# Nanobody design against a TfoX N-terminal domain-containing protein

The target was the TfoX N-terminal domain-containing protein of Rubellimicrobium mesophilum.

Target sequence: MDLAMRDRDLEQRLRADLTTRDGITETTMFGSLAFLLRGNLLACASHEGLLARLGRGNEGWALALPGVTTPMSGTRSMKGWVRLPPGLAADPALRARVLDAATAFVASLPPK

Starting nanobody, numbered sequentially along the chain: EVQLVESGGGLVQAGGSLRLSCVASGITISTSVMAWYRQPPGNERDWVATILRGVIAYADSVKGRFTVSRDNAKNTLYLQMNSLEPEDTATYYCWDIYKNIWGQGTLVTVSS

Co-folded model of the target and the binder:
């Protein structure tokens, strides 16, 4: 059984925040809505909140917020990524700060 | 209008101490998410510390040497910097994350 669950409200909020930015595309990854910037994974929405790629060394300010964690891939931590729990991801000011930081980092990567 | 003003920077010898202040107007710092950043000459801004509701996190490079505090009556955020090293030379900024407002910065120079 696929245990991945979507958060349609968060998905809509991310679309509203991101659709005006150049180079954004959407896809589904592991049952979650994912946003790419020029082919590089930027952010994902799920029932566990907002996953965002801030880049190694750029995630400290966000990890200081209560409930923000480094996501895991199996047993390995995904350094440079953060997960905002749904309550924080619902905050438009914090979400904007996270998405702006993620956009800035991912824009520095070679397109795919 | 929200305004943040940093002060307390200057020239100090390695091993010395300084205390920086960030005076806020137009907001109440105890209800916001505040951060210290620094920008070494010719480099990008680096995260130093974040405070939210009394919970403080520090960058590894400053942990144990720097302490964040605040005085709510004066609406002021502090950064106590001890055991300063030449690598701490930078312009130091405070940042109101919710309002996305930065101060103008205060220069700290640590001589060997």
């Amino acid at each position: 059984m696929d245990l991945a669950m979507r958060d349609r409200d968060l998905e809509q909020r991310l679309r509203a925040d991101l659709t005006t930015r150049d180079g954004i595309t959407e896809t589904t990854m592991f049952g979650s809505l994912a946003f790419l910037l020029r082919g590089n994974l930027l952010a994902c929405a799920s029932h566990e909140g907002l996953l965002a790629r801030l880049g190694r060394g750029n995630e400290g300010w966000a990890l200081a917020l209560p409930g923000v964690t480094t996501p895991m891939s199996g047993t390995r931590s995904m350094k440079g990524w953060v997960r905002l729990p749904p309550g924080l991801a619902a905050d438009p000011a914090l979400r904007a700060r996270v998405l702006d930081a993620a956009t800035a980092f991912v824009a520095s990567l070679p397109p795919k | 209008e929200v305004q943040l003003v940093e002060s307390g920077g200057g020239l100090v010898q390695a091993g010395g101490s300084l205390r920086l202040s960030c005076v806020a107007s137009g907001i109440t710092i105890s209800t916001s998410v505040m951060a210290w950043y620094r920008q070494p000459p010719g480099n990008e801004r680096d995260w130093v510390a974040t405070i939210l509701r009394g919970v403080i996190a520090y960058a590894d490079s400053v942990k144990g040497r720097f302490t964040v505090s605040r005085d709510n009556a004066k609406n002021t955020l502090y950064l106590q910097m001890n055991s300063l090293e030449p690598e701490d030379t930078a312009t130091y900024y405070c940042w109101d994350i919710y309002k996305n407002i930065w101060g103008q910065g205060t220069l700290v120079t640590v001589s060997s």

Nothing here was measured; every structure and every effect on binding is a computed prediction.

## Step 1: binder position 98

Threonine in place of Tyr98 probably left the binder holding the target less tightly, and the starting design remained the current lead. This CDR3 tyrosine had rested against Ala93 and Leu94 on a target helix, whereas the variant could not be placed reliably. A short, branched side chain may have covered that nonpolar patch poorly.

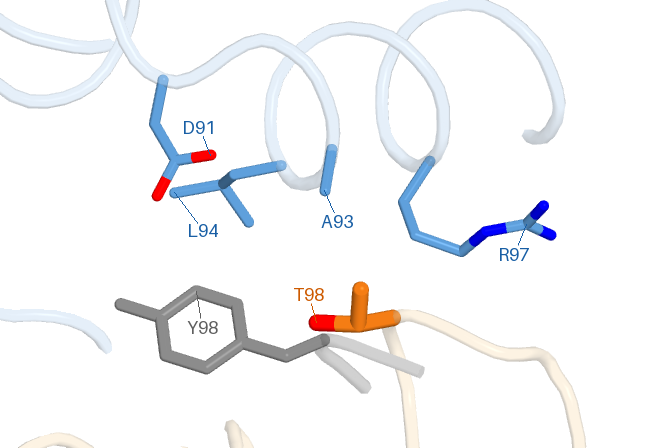
Threonine (new, orange) in place of Tyr98 (old, gray), with target Asp91, Ala93, Leu94 and Arg97 in blue. In every panel, a dashed line is a polar contact in that particular model; the text goes by what most predictions agree on, which may be fewer bonds.

## Step 2: binder position 100

Compared with the current lead, the binder carrying histidine in place of Asn100 showed a predicted loss of affinity and was dropped. The CDR3 asparagine had lain against target Arg97. The variant's binding position was uncertain, but the larger ring may have fitted poorly beside the arginine.

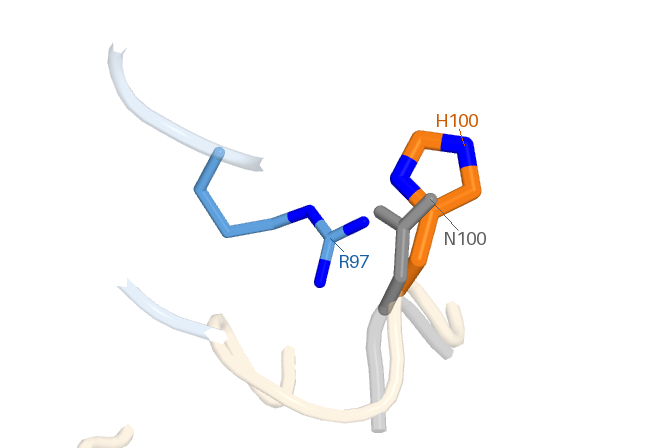
Histidine in place of Asn100, overlaid on the earlier pose, with target Arg97.

## Step 3: binder positions 98 and 100

Phenylalanine in place of Tyr98 was tried with tryptophan in place of Asn100; modelled binding fell, and neither was kept. No dependable complex remained to show the former contacts with target Ala93, Leu94 and Arg97. The lost hydroxyl and the added bulk could not be judged separately.

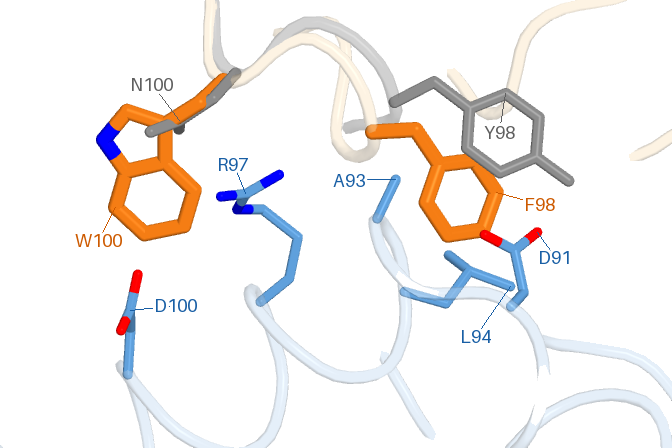
Phenylalanine in place of Tyr98 and tryptophan in place of Asn100, overlaid on the earlier pose, with target Asp91, Ala93, Leu94, Arg97 and Asp100.

## Step 4: binder position 98

Glutamate in place of Tyr98 was predicted to weaken binding and was set aside. The ring that had covered target Ala93 and Leu94 was gone, and the variant had no well-defined pose. A carboxylate would suit that nonpolar surface poorly and might also be repelled by the target's nearby Asp91.

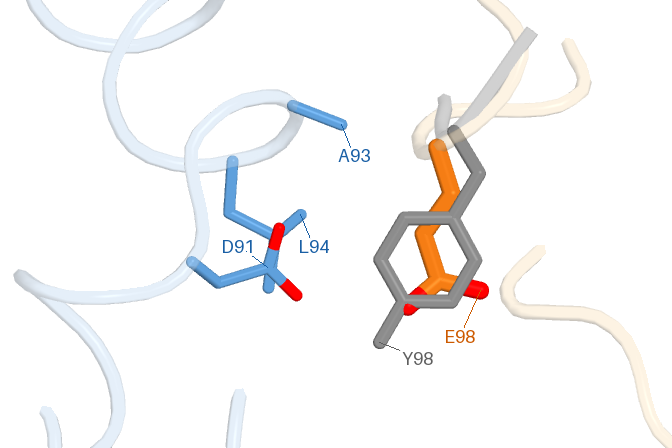
Glutamate in place of Tyr98, with target Asp91, Ala93 and Leu94.

## Step 5: binder position 95

The form with aspartate in place of Trp95 performed worse than the current lead in the prediction and went no further. The CDR3 tryptophan had packed against target Trp61, in another helix, while the variant found no convincing placement. A small, charged group presumably could not replace that broad aromatic contact.

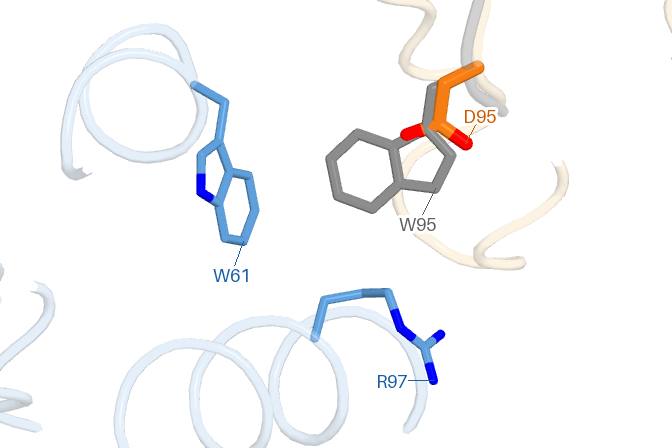
Aspartate in place of Trp95, overlaid on the earlier pose, with target Trp61 and Arg97.

## Step 6: binder position 57

Lysine in place of Ala57 probably made the binder hold the target more tightly, and this variant became the current lead. Both residues at this CDR2 position touched target Ala64, while binder Ile97 lost its contact with target Arg97. Lysine's flexible stem may have offered more packing surface, but the contacts did not clearly explain the gain.

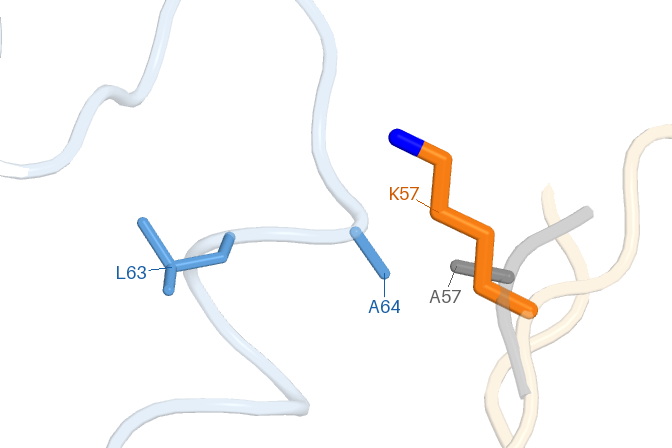
Lysine in place of Ala57, with target Leu63 and Ala64.

## Step 7: binder positions 50 and 98

Relative to the current lead, the binder with aspartate in place of Thr50 and glycine in place of Tyr98 showed a large predicted loss of affinity, and both mutations were discarded. Thr50, in CDR2, had sat against target Ala64. Tyr98 had covered target Ala93 and Leu94 and made a backbone hydrogen bond to target Arg97. The variant's pose was unresolved, and either the new charge or the missing ring could have been responsible.

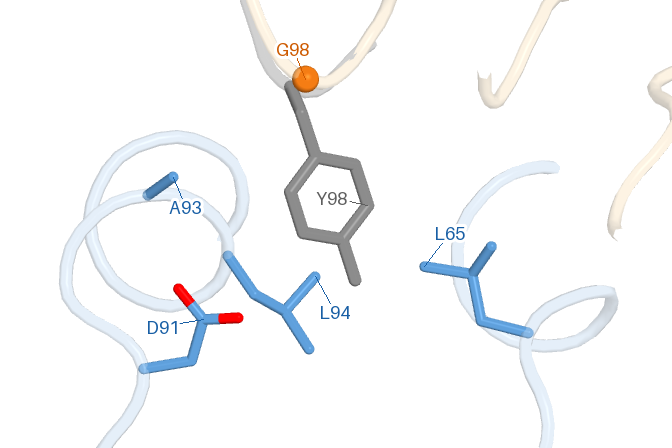
Glycine in place of Tyr98, overlaid on the earlier pose, with target Leu65, Asp91, Ala93 and Leu94.

## Step 8: binder position 50

With tyrosine in place of Thr50, modelled binding dropped sharply, so threonine stayed. The snug contact with target Ala64 gave way to an uncertain complex. There was plausibly too little room for a ring against this helix.

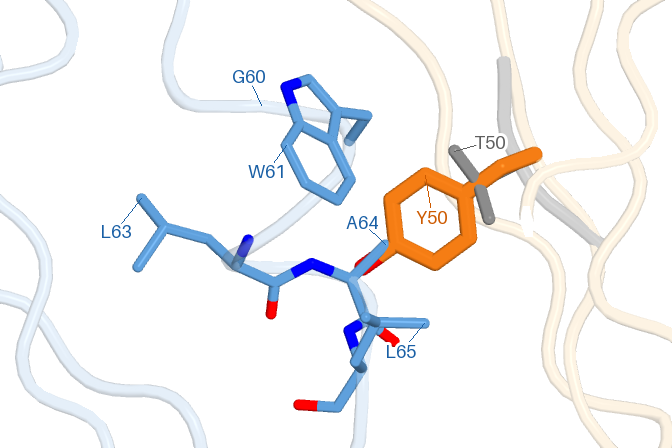
Tyrosine in place of Thr50, overlaid on the earlier pose, with target Gly60, Trp61, Leu63, Ala64 and Leu65.

## Step 9: binder position 50

Isoleucine in place of Thr50 was predicted to weaken binding greatly and was not retained. Again, no reliable pose replaced the one with threonine against target Ala64. Isoleucine is branched like threonine but somewhat larger and without a hydroxyl, suggesting that the site needed small size, some polarity or both.

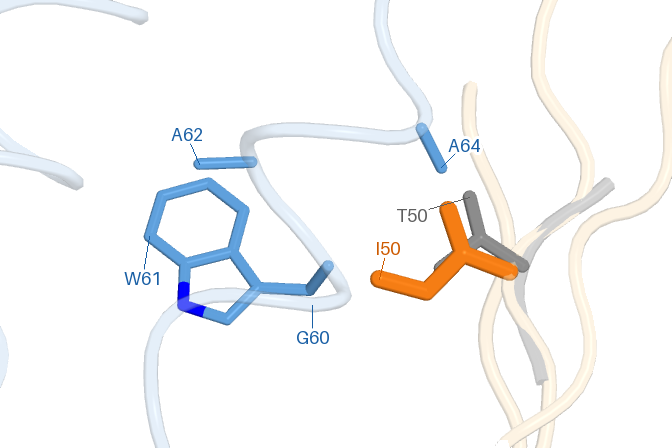
Isoleucine in place of Thr50, overlaid on the earlier pose, with target Gly60, Trp61, Ala62 and Ala64.

## Step 10: binder position 52

The form with serine in place of Leu52 outperformed the current lead in the prediction and succeeded it. The CDR2 leucine had packed on Pro66 in a target loop, whereas serine only grazed Leu65 and Pro66. Lighter contact did not itself explain the gain, though a smaller residue may have let the surrounding surfaces settle together.

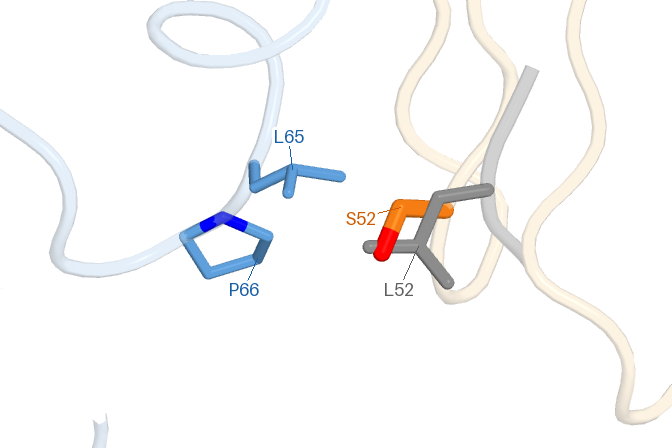
Serine in place of Leu52, with target Leu65 and Pro66.

## Step 11: binder positions 53 and 98

Glycine in place of Arg53, together with arginine in place of Tyr98, probably tightened binding, and both entered the current lead. Position 53, in CDR2, had no persistent target contact before or after. Tyr98 had been touching target Leu94; Arg98 touched both Ala93 and Leu94, kept the backbone hydrogen bond to target Arg97 and added a salt bridge to Asp91 in a target loop. Arginine's nonpolar stem and charged tip appeared to suit this patch, although the gain belonged to the pair of mutations.

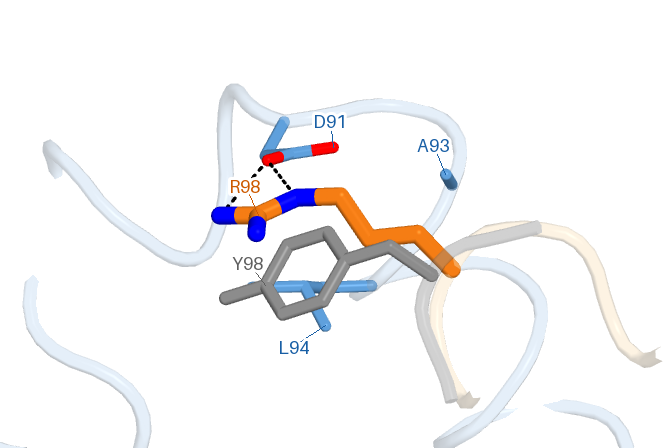
Arginine in place of Tyr98, with target Asp91, Ala93 and Leu94.

## Step 12: binder position 57

Next to the current lead, the binder carrying tryptophan in place of Lys57 showed a steep predicted loss of affinity, so lysine remained. Lysine had lain against target Ala64, but the variant could not be positioned with confidence. A wide, rigid ring may not have fitted where alanine and the slender lysine had.

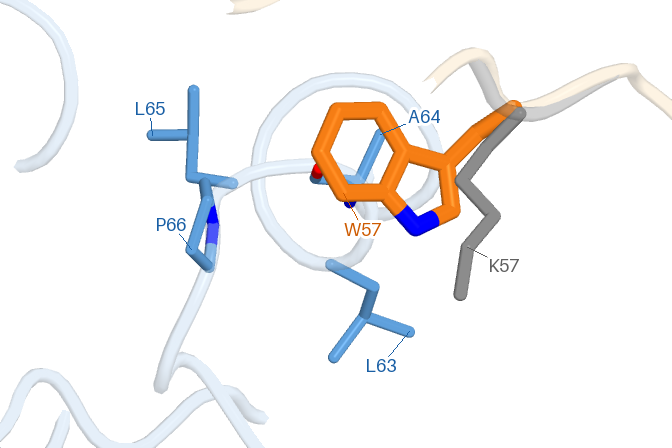
Tryptophan in place of Lys57, overlaid on the earlier pose, with target Leu63, Ala64, Leu65 and Pro66.

## Step 13: binder position 52

Asparagine was tried in place of Ser52; computed binding fell steeply, and serine was kept. In the current lead, serine had come to rest on target Pro66, while asparagine merely brushed Leu65 and Pro66. The larger amide may have sat awkwardly against the loop, but so modest a contact change did not account for the size of the loss.

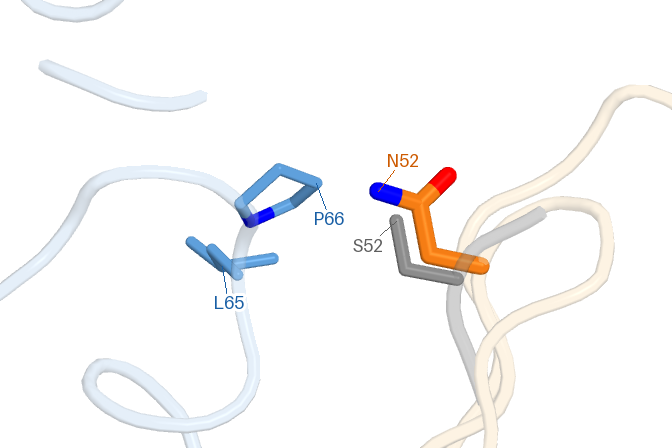
Asparagine in place of Ser52, with target Leu65 and Pro66.

## Step 14: binder positions 52 and 100

Arginine in place of Ser52, combined with serine in place of Asn100, was predicted to weaken binding severely, and neither went forward. The original residues had touched target Pro66 and Arg97, respectively, and the variant had no trustworthy pose. Crowding at the loop and reduced packing on the target's arginine were both possible causes.

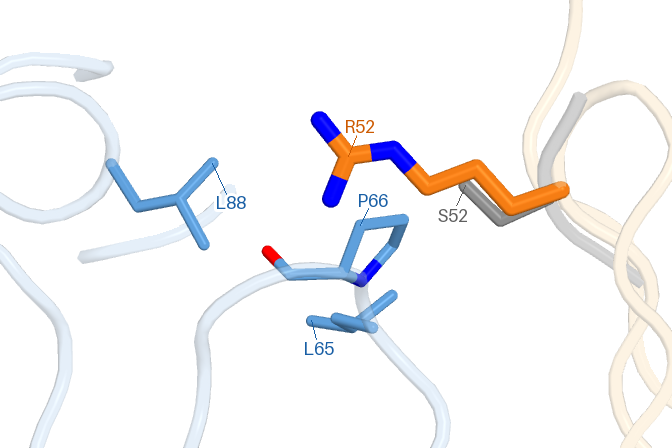
Arginine in place of Ser52, overlaid on the earlier pose, with target Leu65, Pro66 and Leu88.

## Step 15: binder position 100

The form with isoleucine in place of Asn100 did far worse than the current lead in the prediction and was abandoned. Asparagine had packed against target Arg97, whereas the variant's placement was unclear. Taken with the histidine result, this suggested that a compact, polar amide suited that charged neighbor better than a ring or a branched hydrocarbon.

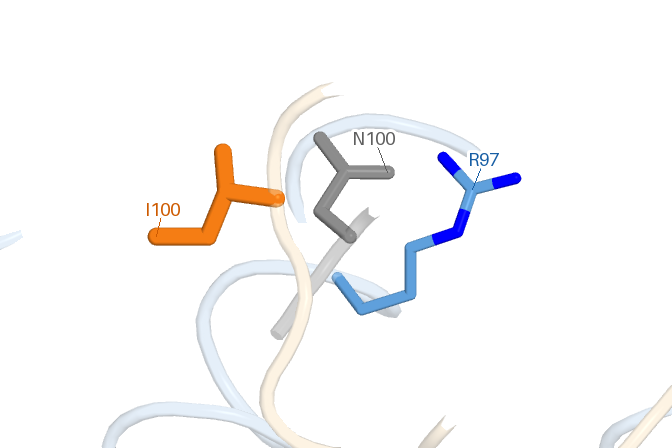
Isoleucine in place of Asn100, with target Arg97.

## Step 16: binder position 33

Tyrosine in place of Val33 probably left the binder gripping the target more tightly, and it joined the current lead. The CDR1 valine had scarcely reached target Leu65. Tyrosine packed on Leu65, Pro66 and Leu94, spanning the target's loop and helix. Binder Ser52 also gained contact with Leu65 and a hydrogen bond to the backbone of target Ala64. The ring seemed to fill a nonpolar gap and help seat CDR2.

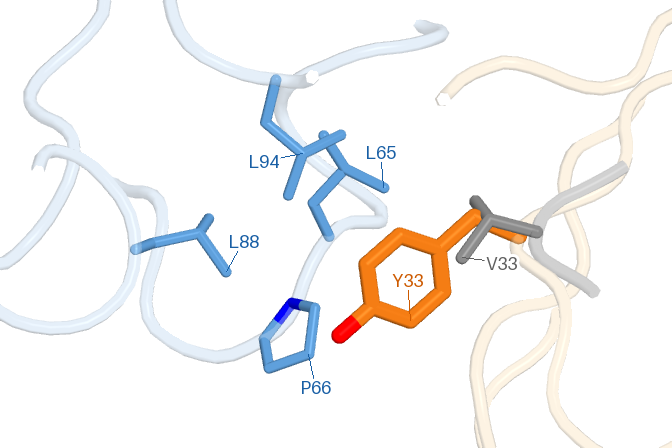
Tyrosine in place of Val33, with target Leu65, Pro66, Leu88 and Leu94.

## Step 17: binder position 98

Compared with the current lead, the binder carrying leucine in place of Arg98 showed lower predicted affinity, so arginine was retained. Leucine preserved the packing on target Ala93 and Leu94 and the backbone hydrogen bond to target Arg97, but could not form the salt bridge to Asp91. Elsewhere, binder Tyr33 lost target Leu94, Ser52 lost its hydrogen bond, and Ile97 lost its regained contact with target Arg97. The charge pair may therefore have steadied the wider interface.

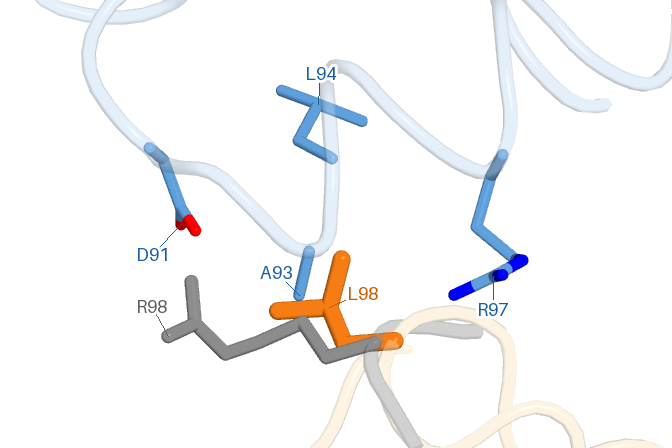
Leucine in place of Arg98, with target Asp91, Ala93, Leu94 and Arg97.

## Step 18: binder position 52

With methionine in place of Ser52, modelled binding declined, and the current lead stood. Serine had touched target Leu65 and hydrogen-bonded to the Ala64 backbone; methionine packed on Pro66 instead. Extra nonpolar bulk apparently did not make up for a small, well-placed hydroxyl.

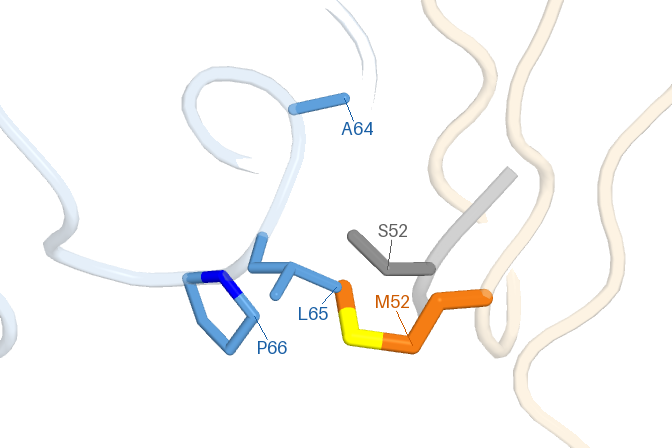
Methionine in place of Ser52, with target Ala64, Leu65 and Pro66.

## The final design and what the target favors

The best design came from step 16 and carried Tyr33, Ser52, Gly53, Lys57 and Arg98. It was predicted to bind far better than the starting nanobody, with a confidently modelled interface.

Final sequence: EVQLVESGGGLVQAGGSLRLSCVASGITISTSYMAWYRQPPGNERDWVATISGGVIKYADSVKGRFTVSRDNAKNTLYLQMNSLEPEDTATYYCWDIRKNIWGQGTLVTVSS

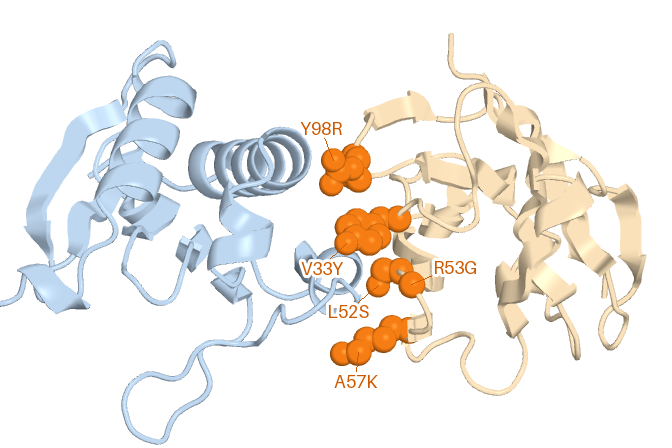
The final complex, with the target in pale blue, the binder in pale orange and the side chains that differ from the start as orange spheres.

The predictions favored aromatic cover on the target's nonpolar surfaces, with binder Trp95 against Trp61 and binder Tyr33 across Leu65, Pro66 and Leu94. Framework Trp47 lay on target Gly60 and Trp61, and binder Ile97 on target Trp61 and Arg97, though neither was varied.

Around target Ala64, they favored small hydroxyl-bearing residues at binder positions 50 and 52 and a flexible lysine at 57. At binder position 98 they favored arginine, which could cover target Ala93 and Leu94 while pairing with Asp91, and at 100 they favored asparagine beside target Arg97.

They argued against larger residues at 50 or 52, tryptophan at 57, aspartate at 95, histidine or isoleucine at 100, and short, acidic or purely nonpolar side chains at 98.